# Fitting a nanobody to a Brachyspira nucleotidyltransferase domain

An isoleucine near the target's amino terminus stood out in the starting model, with three residues of the nanobody's CDR2 gathered around it. The target was a polymerase beta nucleotidyltransferase domain-containing protein from Brachyspira hampsonii. All structures and effects on binding described here came from computational prediction, not from experiments.

Target sequence: MPFIQKQIILKKLEKEGANKITIFGSFVKKEKSVFNDKSDIDILVNFKETKSMFEIMRIKNELEQMLSRKVDLVPENSIKDYMIESIEENKEVLL

Starting nanobody: DVQLQASGGGSVQAGGSLRLSCVASQNISSFIVMGWYRQVPGSQRERVALIAGDSASYAGSVEGRFTISRDNAKNSIYLQMNNLKPEDSAVYYCRAFDNGFYWGQGTQVTVSS

Predicted structure:
């Protein structure tokens, strides 16, 4: 994953009160090809204080503007069973 | 609120250089990302360069010719533009992102062959 995208995600989510941030899924593998495609970015996050669905949507939309691509922002309390394998196979811990 | 003031545009011949400056009204270390965009008439604004922390990213058409930099002490970012081409002619805007986003006024760059 290119360093500037890592910095944007880290800075934005820390400012929103995140204390754990992990990138997962296919975007982690596509570090070298990020310039040629607009692959979605999957983010696992934990916030110090629980966020409403409205707040999660706002943060997601702001990240999408900054990163110029679709973002799937998943709070840890929203992890589904089908995500666990993707997280285990391809992850990069940012915070 | 946040004001961004861009300057340094002008007219140069192809192959020449210009340096754009963008001064912010608040401490630029508080912004998540800053950058430069450009627009030709009839087109949407396009990203030219971004800077976040110590990391920079460039559009493919300018990589190797343009350099974005930051000076926190002067509350400024810069765009050093070398080996300018006629297709670089545009109005250049600086932009900053915090919990909102802000645009500066444009500065015209004209590159003649």
């Amino acid at each position: 994953m290119p360093f500037i995208q890592k910095q944007i995600i880290l800075k934005k989510l820390e400012k929103e009160g995140a204390n754990k941030i992990t990138i997962f899924g296919s975007f982690v593998k596509k570090e070298k090809s990020v310039f040629n495609d607009k692959s979605d970015i999957d983010i696992l996050v934990n916030f110090k204080e629980t966020k409403s669905m409205f707040e999660i949507m706002r943060i997601k939309n702001e990240l999408e503007q900054m990163l110029s691509r679709k973002v799937d922002l998943v709070p840890e309390n929203s992890i589904k069973d089908y995500m666990i394998e993707s997280i285990e196979e391809n992850k990069e811990v940012l915070l | 609120d946040v004001q961004l003031q861009a300057s340094g545009g002008g007219s140069v011949q192809a192959g020449g250089s210009l340096r754009l400056s963008c001064v912010a009204s608040q401490n630029i270390s508080s912004f998540i990302v800053m950058g430069w965009y450009r627009q030709v008439p009839g087109s949407q604004r396009e990203r030219v360069a971004l800077i976040a922390g110590d990391s920079a990213s460039y559009a493919g058409s300018v990589e190797g010719r343009f350099t974005i930099s930051r000076d926190n002490a002067k509350n400024s970012i810069y765009l050093q533009m070398n080996n300018l081409k006629p297709e670089d002619s545009a109005v250049y805007y600086c932009r900053a992102f915090d919990n909102g986003f802000y645009w500066g006024q444009g500065t015209q760059v004209t590159v003649s062959s």

Numbering is sequential along each chain rather than by an antibody scheme. CDR2 covered that isoleucine, target Ile4, while CDR1 lay against target Ile8, Lys11, Lys12 and Met66, and CDR3 reached target Lys15, Gln65 and Met66. Each round made one or more swaps in the incumbent, the best binder so far, and was judged against it.

## Along the target's first helix

Round 1 combined Leu50Phe and Ile51Tyr in CDR2, and ranked lower than the starting design. Both original side chains had only grazed target Ile4, and the variant could not be placed confidently. Two aromatic rings may have been too bulky here, though their effects were not separated.

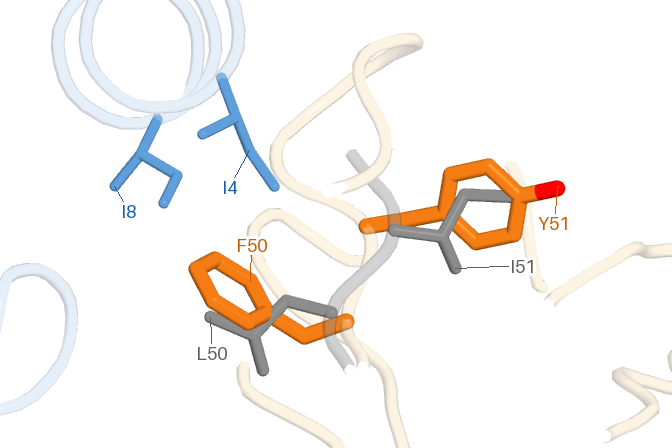
Leu50Phe and Ile51Tyr are overlaid on the earlier pose near target Ile4 and Ile8, with old side chains gray, new ones orange and target residues blue. These views use one predicted model apiece and draw its polar contacts as dashes; some don't hold up in repeat predictions, and the text doesn't count them.

In round 2, the CDR1 swap Ile32Tyr was predicted to be harmful. The isoleucine had nestled among target Ile8, Lys11, Lys12 and Met66, where the lysines' hydrocarbon stems could extend a greasy patch. Tyrosine gave no reliable pose, perhaps because its long, flat side chain fitted that space poorly.

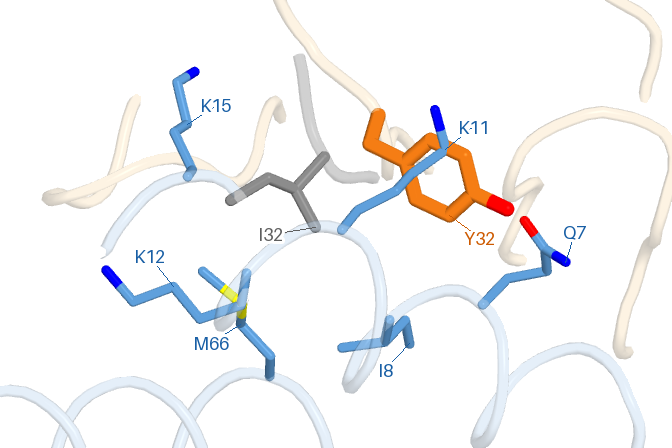
Ile32Tyr is overlaid on the earlier pose among target Ile8, Lys11, Lys12 and Met66.

Round 3 paired Ile32Leu with Ser57Asn in CDR2 and scored below the incumbent. Binder Ser57 had rested on target Ile4, and the new contacts were uncertain. Leucine is about as greasy as isoleucine but branches differently, so shape may have mattered at binder position 32, although the asparagine could equally have been responsible.

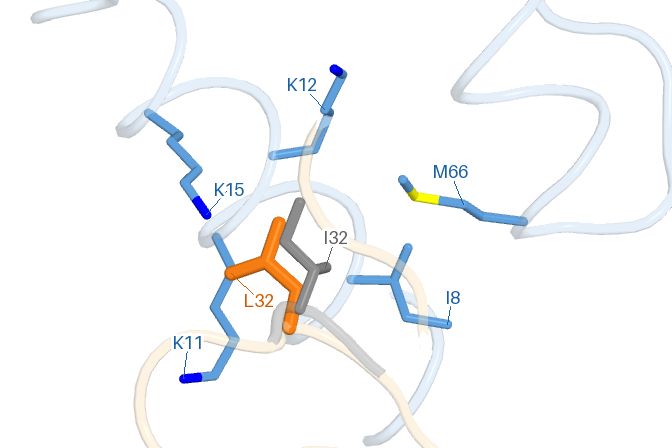
Ile32Leu is overlaid on the earlier pose beside target Ile8, Lys11, Lys12 and Met66.

Asn99Gln, in CDR3, ranked about level with the incumbent in round 4 and was not kept. The asparagine had made only glancing contact with target Lys12, Lys15 and Glu62. A longer amide may have mattered little at this edge, but the variant's placement was too doubtful to confirm that.

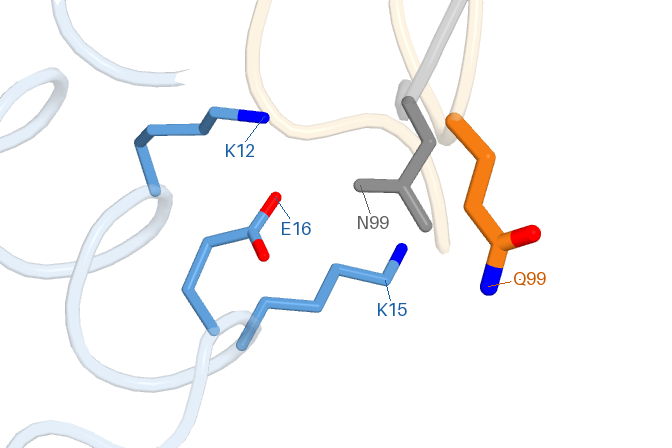
Asn99Gln is shown with target Lys12, Lys15 and Glu16.

Round 5 made the CDR2 swap Ala52Ser, which ranked higher and became the incumbent. Serine sat against target Ile4 as alanine had, while elsewhere binder Val33 gained packing with target Met66, and binder Phe97 with target Glu62. The small hydroxyl may have adjusted how the nanobody settled, but the local contacts did not explain the gain.

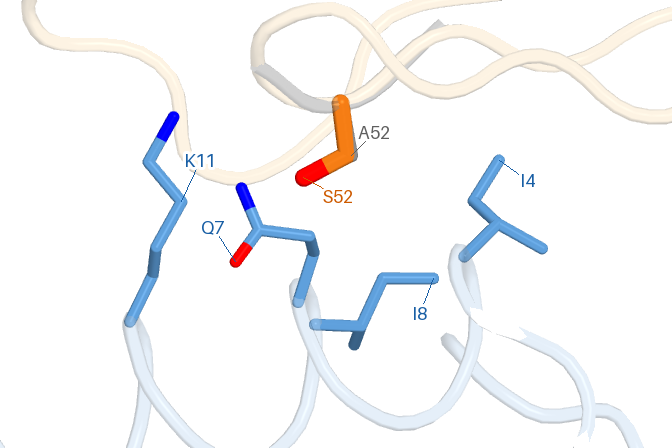
Ala52Ser is shown with target Ile4, Gln7, Ile8 and Lys11.

## CDR2 and the neighboring loops

Tyr58Trp was predicted to be harmless in round 6, but brought no advantage and was set aside. Either ring at this CDR2 position merely brushed target Phe35, so the larger aromatic surface apparently went unused.

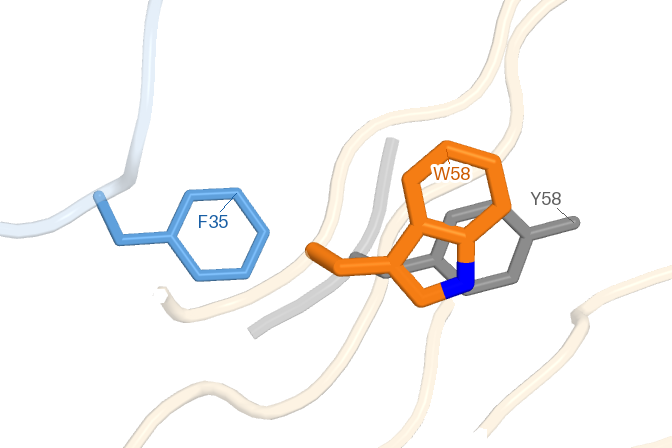
Tyr58Trp is shown beside target Phe35.

Round 7 brought together Ser52Gly, Ser55Thr and Phe101Tyr, and was far inferior by the score. The two CDR2 serines had leaned on target Ile4, with Ser55 also reaching target Phe3, while Phe101 in CDR3 had covered target Gln65 and Met66. No dependable complex emerged. Lost packing, an added branch or a hydroxyl near the methionine could each have contributed.

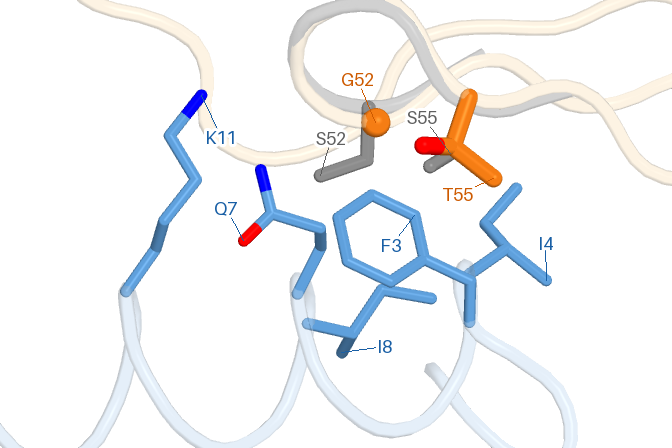
Ser55Thr and Ser52Gly are overlaid on the earlier pose near target Phe3, Ile4 and Gln7.

With Ser57Lys alone, the round 8 variant was predicted to bind far worse. Serine had fitted against target Ile4, whereas lysine left the binding pose unresolved. A long, positively charged side chain probably suited neither the available space nor this lysine-rich target.

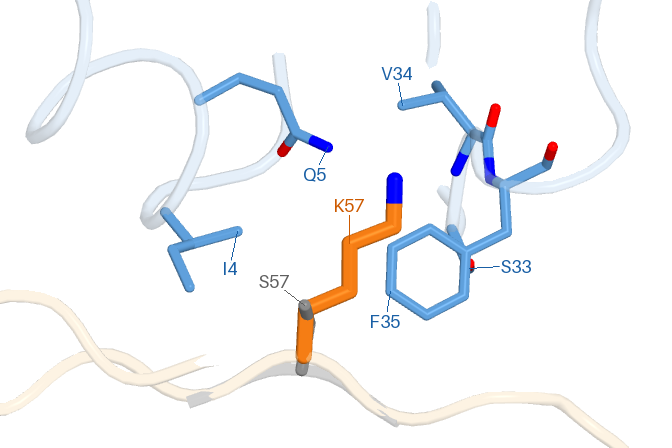
Ser57Lys is overlaid on the earlier pose near target Ile4, Ser33, Val34 and Phe35.

Round 9, Gly53Pro with Asn99Ile, ranked far lower. Gly53 in CDR2 had lightly touched target Gln7 and Lys11, and Asn99 in CDR3 had skirted target Lys15 and Glu62. Without a trustworthy pose, the cause stayed open: proline may have strained the loop, or isoleucine may have sat badly among charges.

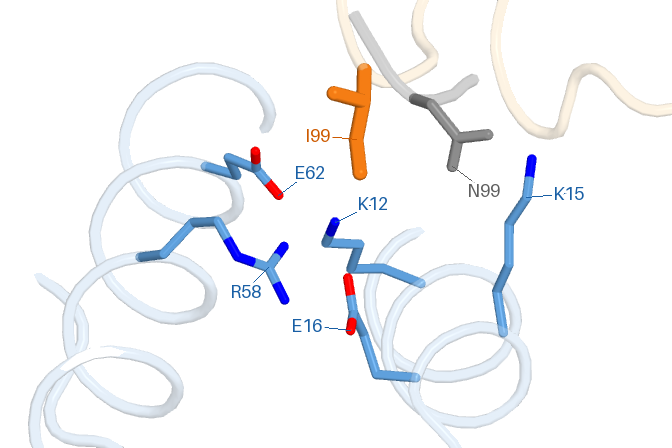
Asn99Ile is overlaid on the earlier pose near target Lys12, Lys15 and Glu62.

Ser30Gly, Ser52Gly and Phe97Tyr together scored far below the incumbent in round 10. Ser30 in CDR1 had scarcely reached target Lys15, binder Ser52 had met target Ile4, and Phe97 in CDR3 had pressed against target Lys12, Glu62 and Met66. The variant could not be positioned reliably. The glycines might have loosened two loops, or the tyrosine hydroxyl might have disturbed the ring's fit.

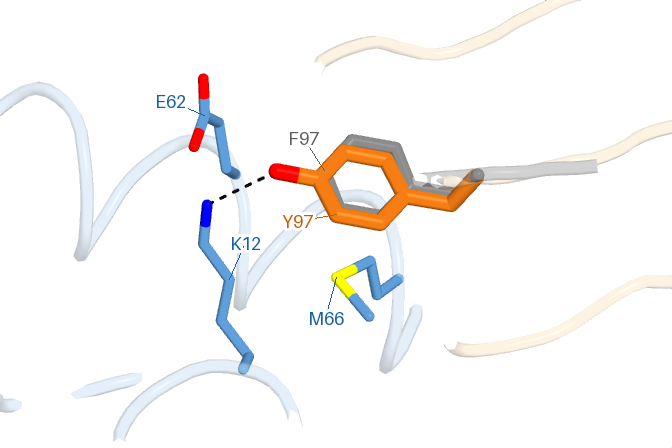
Phe97Tyr is shown with target Lys12, Glu62 and Met66.

Round 11 tried Ser52Ile and Ala56Leu, a pair predicted to be very harmful. Binder Ser52 had packed against target Ile4, which binder Ala56 only skimmed, and the enlarged CDR2 had no convincing placement. Crowding was a plausible cause, since a hydrophobic neighbor rewards greasy side chains only if there is room for them.

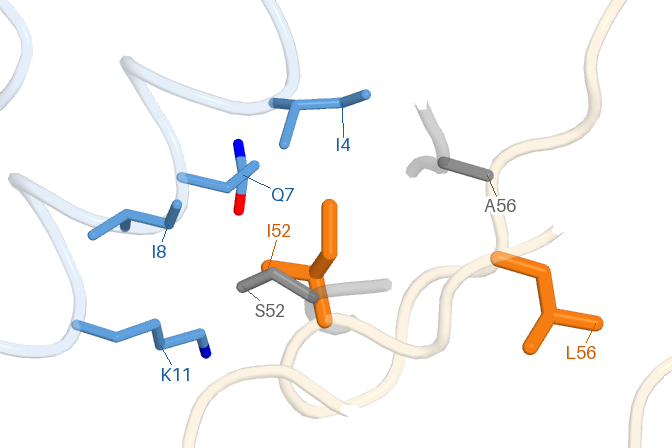
Ser52Ile and Ala56Leu are shown with target Ile4, Gln7, Ile8 and Lys11.

In round 12, Gly53Asp and Ala56Thr scored above the incumbent, and both were carried forward. Where glycine had hardly made contact, aspartate formed a hydrogen bond to target Gln7 and both packed against and salt-bridged target Lys11. Threonine, like alanine, stayed at the fringe of target Ile4, so the aspartate was the likelier contributor, though it was never tested alone. Elsewhere, binder Phe31 gained a backbone hydrogen bond to target Lys11, binder Phe101 replaced Phe97 against target Glu62, and binder Val33 lost its packing with target Met66.

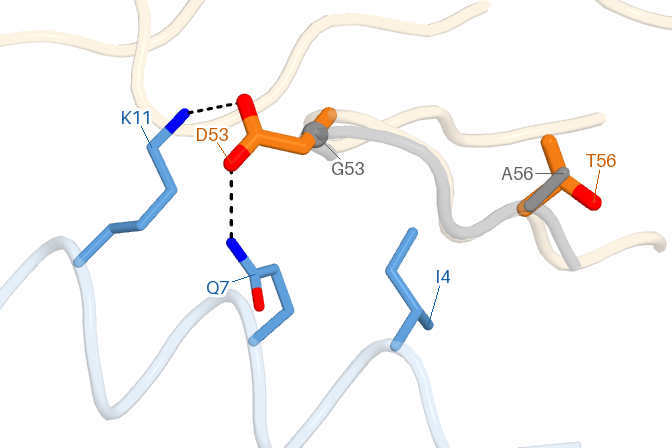
Gly53Asp and Ala56Thr are shown with target Ile4, Gln7 and Lys11.

Ser57Ala was predicted to be helpful in round 13 and joined the incumbent. Alanine kept serine's contact with target Ile4 and added one with target Phe35. Considered alongside the earlier lysine and asparagine variants, this suggested a tight, nonpolar gap that a methyl group filled well.

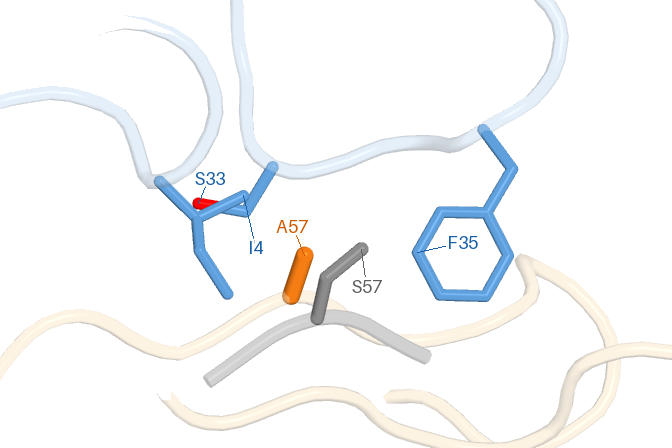
Ser57Ala is shown with target Ile4, Ser33 and Phe35.

Round 14 introduced Leu50Pro, Ser55Lys and Ala57Pro, and ranked far lower. In the incumbent, binder Leu50 and Ala57 both touched target Phe35, while binder Ser55 hydrogen-bonded to the backbone of target Pro2 and lay against target Ile4 and Gln7. The variant's contacts could not be read with confidence. Prolines may have distorted the CDR2 backbone, and lysine was unlikely to reproduce serine's short hydrogen-bonding reach.

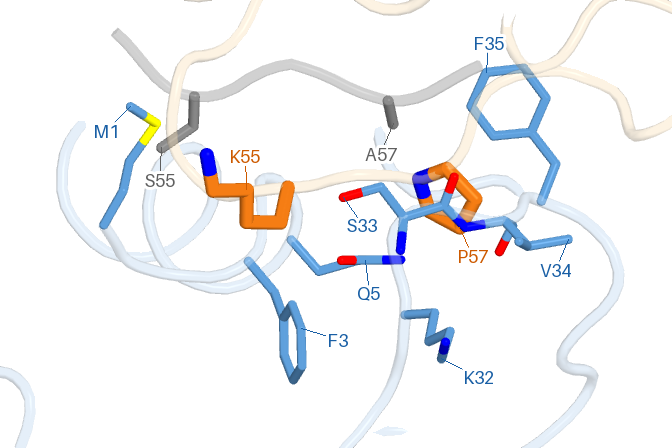
Ser55Lys and Ala57Pro are overlaid on the earlier pose near target Met1, Phe3, Ser33 and Phe35.

## The target's lysines and flanking loops

In round 15, Ser29Glu in CDR1 and Asp98Leu in CDR3 were together superior by the score, and both were kept. Binder position 29 went from a faint contact with target Lys11 to a backbone hydrogen bond, while binder position 98 traded its salt bridge with target Lys15 for a backbone hydrogen bond. That salt bridge therefore seemed dispensable in this setting, but neither swap could be credited alone.

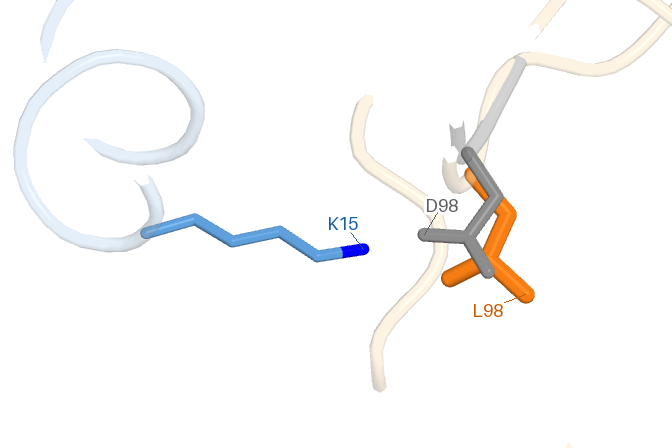
Asp98Leu is shown beside target Lys15.

Round 16, Glu29Asp with Ser55Ala, scored about the same and left the incumbent in place. The shorter acid preserved the backbone hydrogen bond to target Lys11. Alanine gave up serine's bond to target Pro2 but packed against target Gln7 as well as Ile4, suggesting that small size may have mattered more than the hydroxyl.

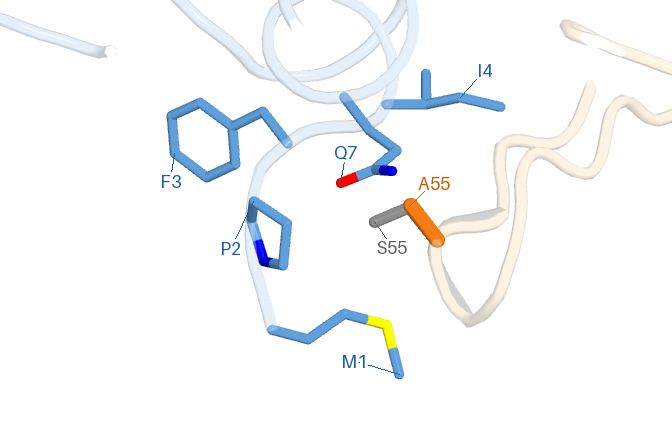
Ser55Ala is shown with target Pro2, Ile4 and Gln7.

Round 17 combined Glu29Asp, Ser30Asp and Tyr58Trp, which were predicted to bind better and were adopted. Binder Asp29 retained the backbone bond to target Lys11, and binder Asp30, like serine, only approached target Lys11 and Lys15. Where tyrosine had brushed target Phe35, binder Trp58 made backbone-to-backbone hydrogen bonds with target Ser33 and Phe35 and packed against target Ser33 and Val34. The nanobody's framework Arg47 also gained a salt bridge with target Asp37. Because Tyr58Trp alone had made no difference in round 6, any benefit from it probably depended on the accompanying or intervening swaps. Extra negative charge near the lysines may also have helped.

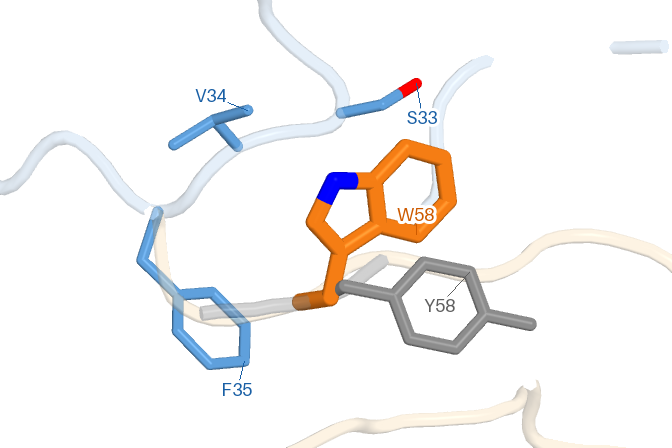
Tyr58Trp is shown with target Ser33, Val34 and Phe35.

## The whole interface

The round 17 design was the best overall, ranking far higher than the start and having a confidently predicted interface. It carried Ser29Asp, Ser30Asp, Ala52Ser, Gly53Asp, Ala56Thr, Ser57Ala, Tyr58Trp and Asp98Leu.

Final nanobody: DVQLQASGGGSVQAGGSLRLSCVASQNIDDFIVMGWYRQVPGSQRERVALISDDSTAWAGSVEGRFTISRDNAKNSIYLQMNNLKPEDSAVYYCRAFLNGFYWGQGTQVTVSS

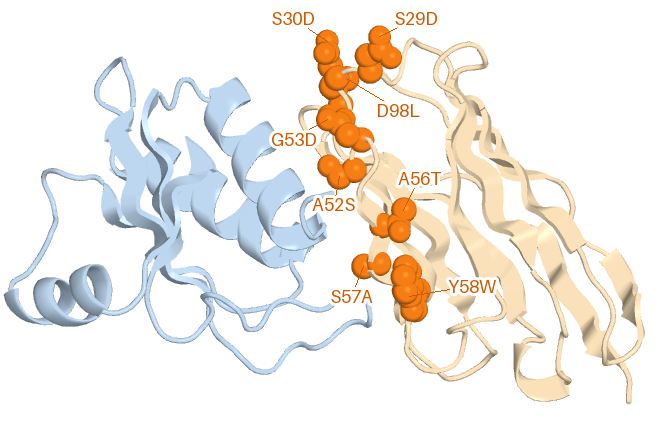
The final complex is shown with the target pale blue, the binder pale orange and the side chains that differ from the start as orange spheres.

The predictions favored a hydrophobic center, with binder Ile32, Val33, Phe97 and Phe101 covering the patch around target Ile8 and Met66. Around target Ile4 they favored small binder side chains: serine at 52, serine or alanine at 55, and alanine at 57. The higher-ranking designs also placed acids near target Lys11, most directly binder Asp53, and the best engaged the target loop from Ser33 to Asp37 through binder Trp58 and Arg47.

The clearest things to avoid were tyrosine at binder position 32 and lysine at 57. Prolines in CDR2, glycine or isoleucine at 52, and aromatic rings at 50 and 51 also appeared only in lower-ranking designs, though always as part of combined swaps.